Researcher: The target is the UPF0225 protein IV500_16415 from Actinomycetes, possibly just one domain of it: MGRIVWTGAGRPLRPESGSGHGRWFQRCGRQAGEAPAPAGDHWIRAPIKSRSDSGEKTPRVAYPDKDARCPCLSGETYGACCGRYLESDAAPPTAESLMRSRFTAFAVGDAAYLLLSWHGGSRPDSFELDQTLRWYRLDILSTTAGGPLDTEGAVEFRAYFKHDDGAGSQRERSRFVRTGGRWFYLDGVVDS

The starting design is an antibody Fv: VH: EVQLVESGGGLVQPGGSLRLSCAASGFTFSNNWMSWVRQAPGKGLEWVANINQNGDKKYYLDSLKGRFTISRDNAKNSLYLQMNSLRAEDTAVYYCARVFPKGLLGLDPWGQGTLVTVSS VL: DIQMTQSPSSLSASVGDRVTITCRASQGINMDLAWYQQKPGKAPKLLLYAADILQSGVPSRFSGSGSGTDFTLTISSLQPEDFATYYCQQDYSFPWTFGQGTKVEIK

Computed backbone of the complex, before any changes:
Amino acid sequence: MGRIVWTGAGRPLRPESGSGHGRWFQRCGRQAGEAPAPAGDHWIRAPIKSRSDSGEKTPRVAYPDKDARCPCLSGETYGACCGRYLESDAAPPTAESLMRSRFTAFAVGDAAYLLLSWHGGSRPDSFELDQTLRWYRLDILSTTAGGPLDTEGAVEFRAYFKHDDGAGSQRERSRFVRTGGRWFYLDGVVDS
Amino acid sequence: EVQLVESGGGLVQPGGSLRLSCAASGFTFSNNWMSWVRQAPGKGLEWVANINQNGDKKYYLDSLKGRFTISRDNAKNSLYLQMNSLRAEDTAVYYCARVFPKGLLGLDPWGQGTLVTVSS
Amino acid sequence: DIQMTQSPSSLSASVGDRVTITCRASQGINMDLAWYQQKPGKAPKLLLYAADILQSGVPSRFSGSGSGTDFTLTISSLQPEDFATYYCQQDYSFPWTFGQGTKVEIK
């Protein structure tokens, strides 16, 4: 019933279930490489094969051709940009590159990648891609830290979408942490 | 306020060379890919070349490779097209255009164009 | 290379008419399509991008639709200033390619 609001980096609607009032992610030492990120990456919140009988005719994700423009609008081809991360084991080297890859995952409907790249401590209880939204543009507005040698970073961006009733955009400042040599999405503040 | 102004067109003999320039203002030039598009008299639009933000990636219409070179100078907010070994079929109005917004979502704006005529 | 084919090559219509121009790609391009308007002696002007996103400052009588290989530009109520040639362009992959154009004549 509730509308799923995309936050660019996968921040869910805030549930009222918060058994703790403190923000654990502010004090979380796990971003210092405590938990290996890939260990918990086999979860899918909304199965892409929920169409049982018709699922055999439907591919899981229809990725762009490798020489197509990257959906993240870096200006690079998909194969030279986000395709490395969505379709292989390569790790995004910076918080921005992770953010771009997550936007591409929203655009192509790759929910598994979104869950894989989400920090286990902040991953939502429920997550479902809104199939009525087409994500067509990403503007990176600024970055704070998040370089190849950093363990924390933030990316401010505006993501643009179209759905049946019109178009809109969402501005967000997303936080990222690096653990076990890989960047993960932590959370974000949405500013519409 | 965003403006692109082409220059350097003119009459040139077959086999000659010409360098086109495009002066950009009203936006952060170094954040954008840039494009050249041409239009022969009475004909449609034909993409010529693109260049990325820092100029290390360049893409050309295959028939123009080796004869045309796109380049940019971000310190001068300028885009260039070096055209060598010109032929009569290169006669066209040459437009520079910004790739909007910072990536690949159409061409906006376009300059007013500069005419290149290749004729003996 | 991706070929873009527009139909019709030209049309005549009266002010107030609904005008439809089609563009077909030789392979799937998702929604990576732009539409341009060009008036005689002028530079092209971006009307729509991403198949159906209206560029800022473009009148709402212009709209786009389609995905994959088949795309449509619609002018819901043709105005005198809409006399122009219209081009589609794919920006899915290099080389970028334009349709051959559709000339819209008022009459």

How does it sit?

Modeller: Every complex and binding outcome here is computed, not measured. Numbering runs sequentially along each chain; H: and L: mark the binder's heavy and light chains, and unprefixed residues are the target's.

The Fv spans a loop region and neighbouring strands. On the loops, H:W33 lies against G75, H:K57 pairs with E76, L:D32 and L:D91 pair with R69, and L:Y92 meets D65. On the strands, CDR-H3 reaches R137, while the light chain covers R134, Y136 and K162. Each step is compared with the template, the best design so far.

Researcher: L:A50, in CDR-L2, touches Y136 and makes a backbone hydrogen bond to R134. Would L:A50→Y give a stronger or weaker predicted binder?

Modeller: Weaker. Tyrosine still touches Y136, but the hydrogen bond goes, as does L:M31's contact with R134. The ring probably crowds a close approach to the strand.

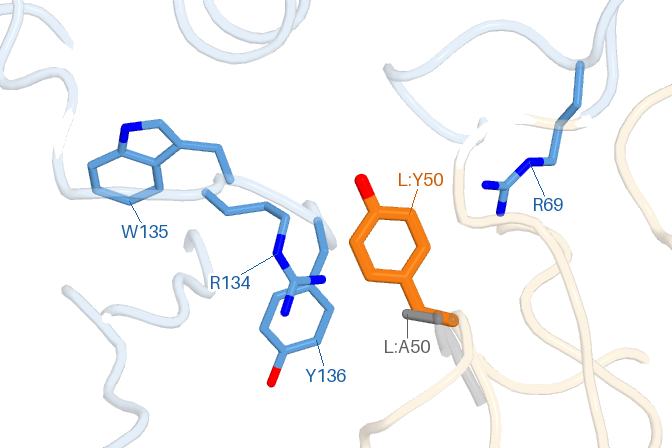
L:A50→Y near R69, R134, W135 and Y136, with the old side chain gray, the new one orange and target residues blue. Here and below, any dashes link polar atoms that lie close in one sampled model; the description keeps to bonds found in a majority of the models.

Researcher: L:M31, in CDR-L1, rests against R134. Does L:M31→F improve predicted affinity?

Modeller: Yes, it improves. Phenylalanine contacts both R134 and Y136, although L:D52 loses a backbone hydrogen bond to K162. An aromatic face plausibly suits arginine's flat, charged group. This becomes the template.

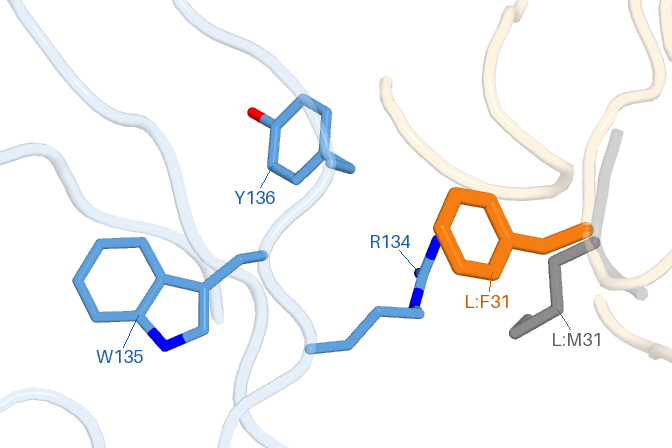
L:M31→F beside R134, W135 and Y136.

Researcher: With L:F31 touching R134 and Y136, is L:F31→Y deleterious in the model?

Modeller: No, it is neutral. Tyrosine keeps R134 but loses Y136, and L:D32 packs less against R69. A ring beside R134 may be what matters. Phenylalanine stays.

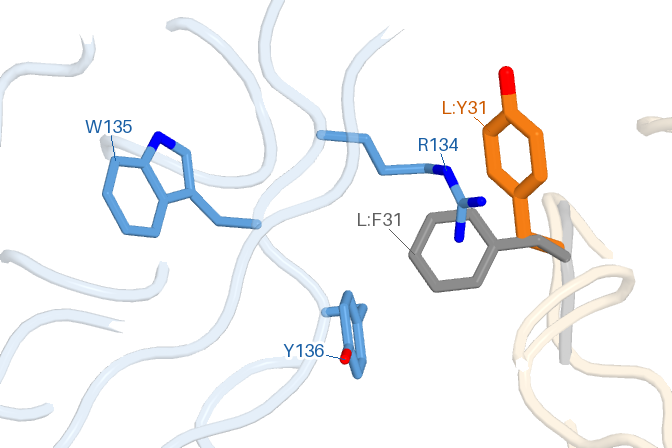
L:F31→Y beside R134, W135 and Y136.

Researcher: H:K102, in CDR-H3, only grazes L73 and D139. Is the predicted effect of H:K102→W positive, negative or null?

Modeller: Null. Tryptophan merely brushes L73, so its large surface apparently goes unused in this pose. The template keeps lysine.

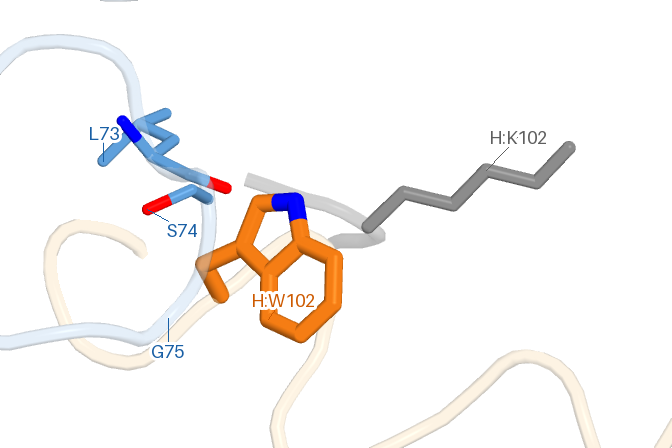
H:K102→W near L73, S74 and G75, with the old binder laid onto the new pose.

Researcher: L:Y92, in CDR-L3, hydrogen-bonds to D65, lies against D65 and A68, and bonds backbone to backbone with R69. Is L:Y92→R predicted to bind more strongly or more weakly?

Modeller: More weakly. Arginine keeps A68 and the backbone bond but loses D65, despite their opposite charges; L:F31 also loses Y136. Tyrosine's ring and hydroxyl seem to fit where a flexible cation does not.

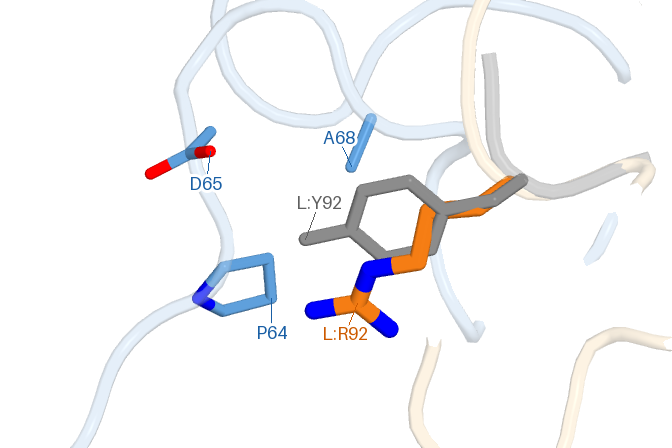
L:Y92→R near P64, D65 and A68.

Researcher: Back to L:F31, against R134 and Y136. Does L:F31→G improve computed affinity?

Modeller: No, it drops sharply. Glycine makes no lasting contact, and a new hydrogen bond from L:Q27 to D65 does not compensate. Removing the ring probably leaves R134 uncovered.

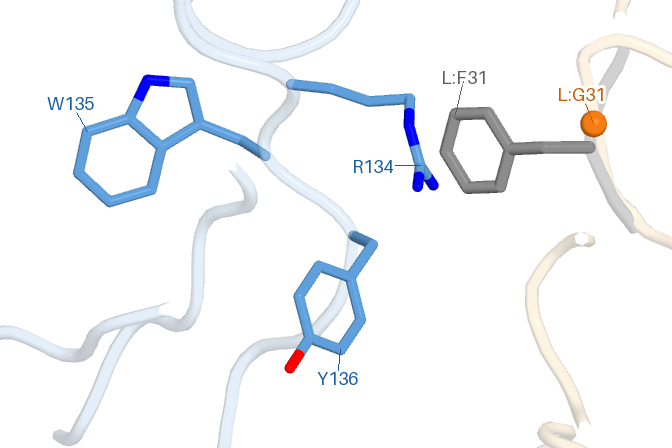
L:F31→G beside R134, W135 and Y136.

Researcher: L:I53, in CDR-L2, touches Y136 and K162. Is L:I53→L deleterious to predicted binding?

Modeller: Yes, deleterious. Leucine keeps both contacts and L:Q27 gains a bond to D65, but packing is lost between H:L104 and G75, L:D32 and R69, and L:A50 and Y136. The local contacts don't explain this; different branching may shift how the Fv sits.

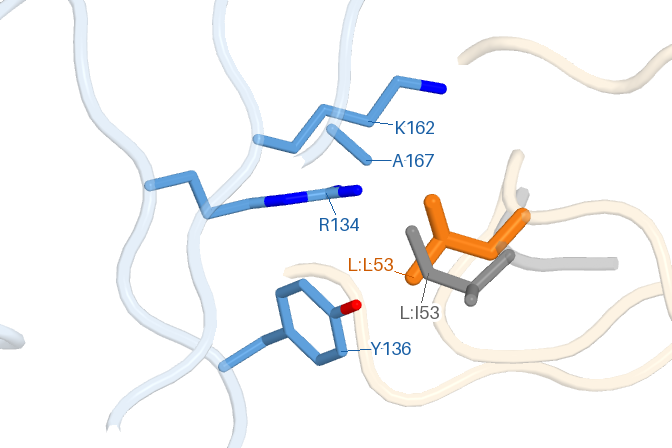
L:I53→L among R134, Y136, K162 and A167.

Researcher: H:G103 skims L73, L138 and D139. Is the modelled effect of H:G103→R positive, negative or null?

Modeller: Negative. Arginine touches S74 and hydrogen-bonds to its backbone, and L:D91 gains a backbone bond to R69. But the new charge sits close to the target's R100, and repulsion may outweigh those gains.

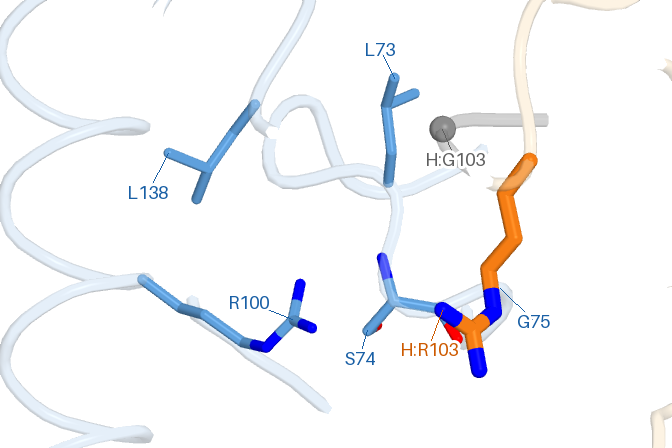
H:G103→R near L73, S74, G75, R100 and L138.

Researcher: L:D52 forms salt bridges with R134 and K162. Would L:D52→L make a stronger or weaker predicted binder?

Modeller: Far weaker. No reliable pose emerges, so there are no new contacts to describe. Leucine cannot balance two positive charges, which suggests the aspartate is an anchor.

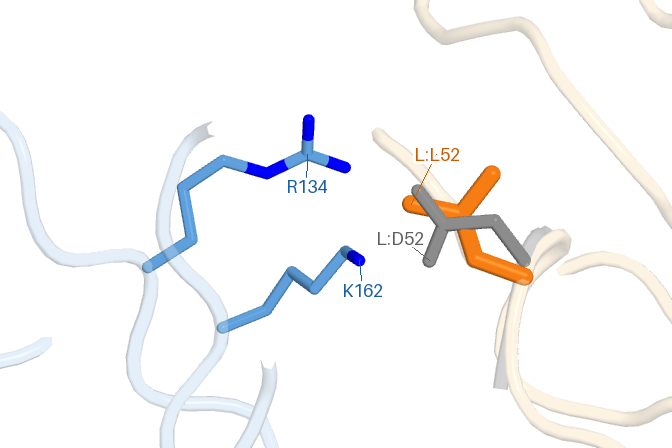
L:D52→L with R134 and K162.

Researcher: Return to L:Y92, which contacts D65, A68 and R69. Does L:Y92→D improve predicted affinity?

Modeller: No, it drops. Only the backbone bond with R69 survives there, and both L:F31 and L:A50 lose Y136. Since both charges fare worse, losing tyrosine's fit is a likelier explanation than repulsion from D65 alone.

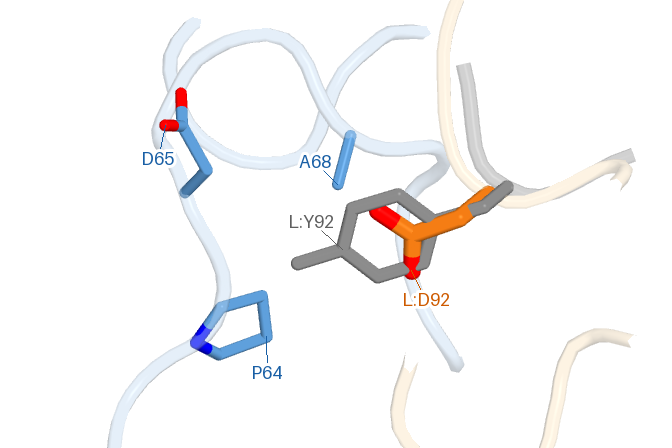
L:Y92→D near P64, D65 and A68.

Researcher: H:W33, in CDR-H1, lies against G75. Is H:W33→S deleterious in the model?

Modeller: Yes, severely. Serine hardly reaches G75, and L:A50 loses Y136, though H:Y59 gains contact with T77 and L:D52 with K162. Glycine leaves the target's backbone exposed, and covering it probably takes a broad side chain.

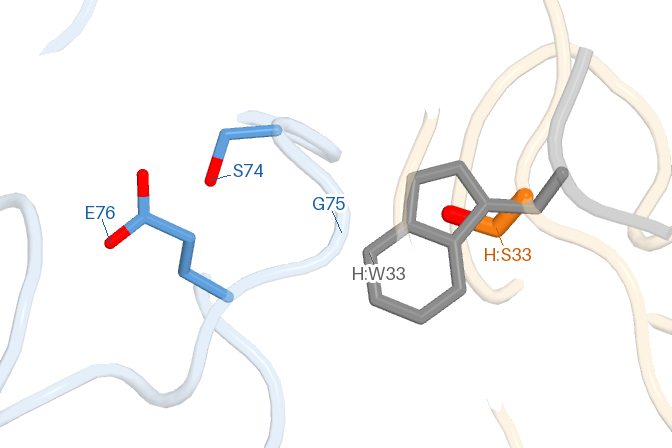
H:W33→S beside S74, G75 and E76.

Researcher: At L:F31 again, touching R134 and Y136, is the predicted effect of L:F31→W positive, negative or null?

Modeller: Null. Tryptophan contacts R134 alone. All three aromatics perform alike, which points to the ring against R134 more than to the Y136 contact. Phenylalanine stays.

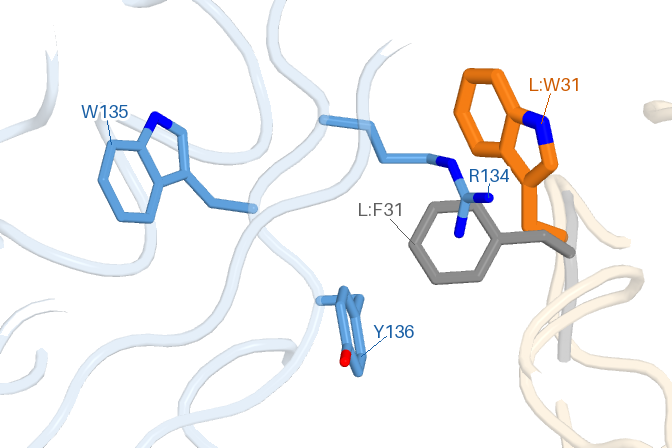
L:F31→W beside R134, W135 and Y136.

Researcher: H:V99 and H:F100 make no stable target contact, and H:K102 grazes L73 and D139. Does H:V99→G + H:F100→Y + H:K102→W give a stronger or weaker predicted binder?

Modeller: Stronger. H:G99 still makes no contact, but H:Y100 touches L73 and hydrogen-bonds to D139 and the backbone of L138. H:W102 spreads across A68, R69, G75, E76 and T77. H:L104 gains L73 while losing G75 and its backbone bond to R69, and H:L105 loses L73.

CDR-H3 seems to have resettled, perhaps helped by glycine's flexibility. Tryptophan alone was neutral, and the other changes were not isolated, so no single one gets the credit. All three enter the template.

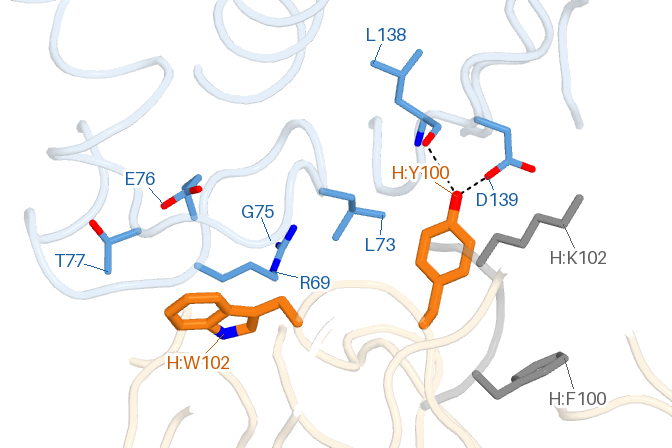
H:F100→Y + H:K102→W near R69, L73, G75, E76, T77, L138 and D139, with the old binder laid onto the new pose.

Researcher: In this template H:P101 only brushes L73 and G75. Does H:P101→T improve predicted affinity?

Modeller: Yes, it improves. Threonine settles against L73 and H:L104 gains R137, although H:Y100 loses its bond to L138. Releasing proline's backbone constraint may let the loop fit more closely. This change is carried forward.

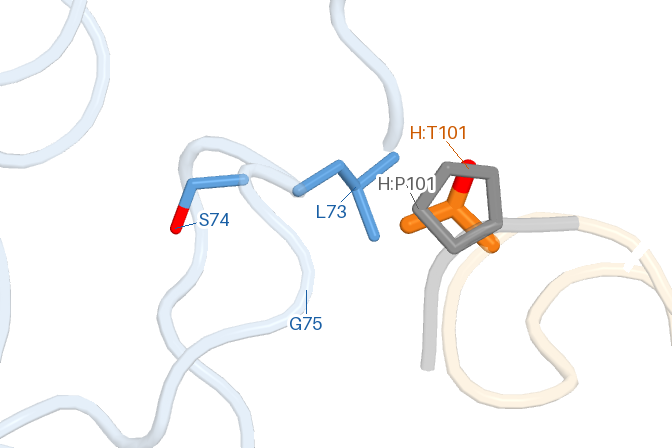
H:P101→T beside L73, S74 and G75.

Researcher: H:W102 covers A68, R69, G75 and T77; L:F31 touches R134 and Y136; L:Y92 engages D65, A68 and R69. Is H:W102→Y + L:F31→I + L:Y92→W deleterious to predicted binding?

Modeller: Yes, severely, and the model finds no dependable pose. The changes shrink one ring, remove another and take away the hydroxyl near D65. Any could contribute, but their effects cannot be separated.

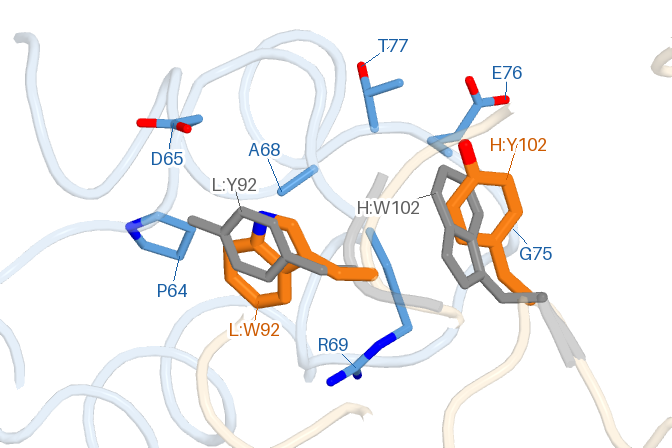
H:W102→Y + L:Y92→W near P64, D65, A68, R69, G75, E76 and T77.

Researcher: Which design is best overall?

Modeller: The one carrying H:V99→G + H:F100→Y + H:P101→T + H:K102→W + L:M31→F. It is predicted to bind far better than the start, with a confidently modelled interface.

Its sequence is: VH: EVQLVESGGGLVQPGGSLRLSCAASGFTFSNNWMSWVRQAPGKGLEWVANINQNGDKKYYLDSLKGRFTISRDNAKNSLYLQMNSLRAEDTAVYYCARGYTWGLLGLDPWGQGTLVTVSS VL: DIQMTQSPSSLSASVGDRVTITCRASQGINFDLAWYQQKPGKAPKLLLYAADILQSGVPSRFSGSGSGTDFTLTISSLQPEDFATYYCQQDYSFPWTFGQGTKVEIK

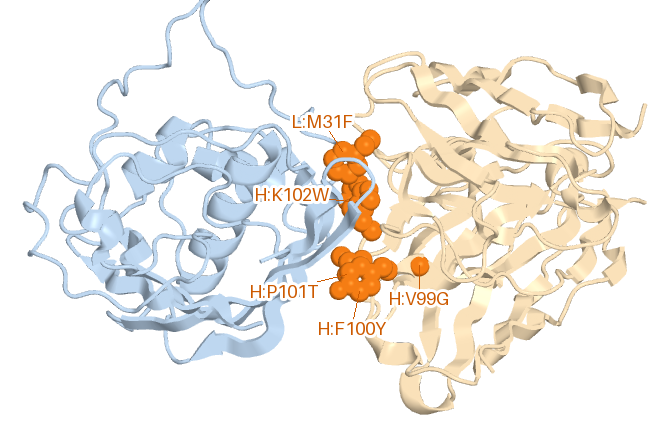
The whole final complex, with the target pale blue, the binder pale orange and side chains that differ from the start as orange spheres.

Researcher: What does this target want from a binder?

Modeller: On the strands, the predictions favor an aromatic at L:31 against R134, aspartate at L:52 between R134 and K162, and small L:A50 and branched L:I53 beside them. On the loops, they favor H:W33 over G75 and L:Y92 at D65. The salt bridges from L:D32 to R69 and H:K57 to E76 persist, though neither was tested by substitution.

In CDR-H3, they favor H:G99, H:Y100 and H:W102 as a set, with tyrosine bonding to D139 and tryptophan covering the loop surface, plus H:T101 against L73.

They argue against stripping the rings from L:31 or H:33, a hydrophobic replacement for L:D52, leucine at L:53, bulk at L:50, either charge at L:92, and arginine at H:103 near the target's R100.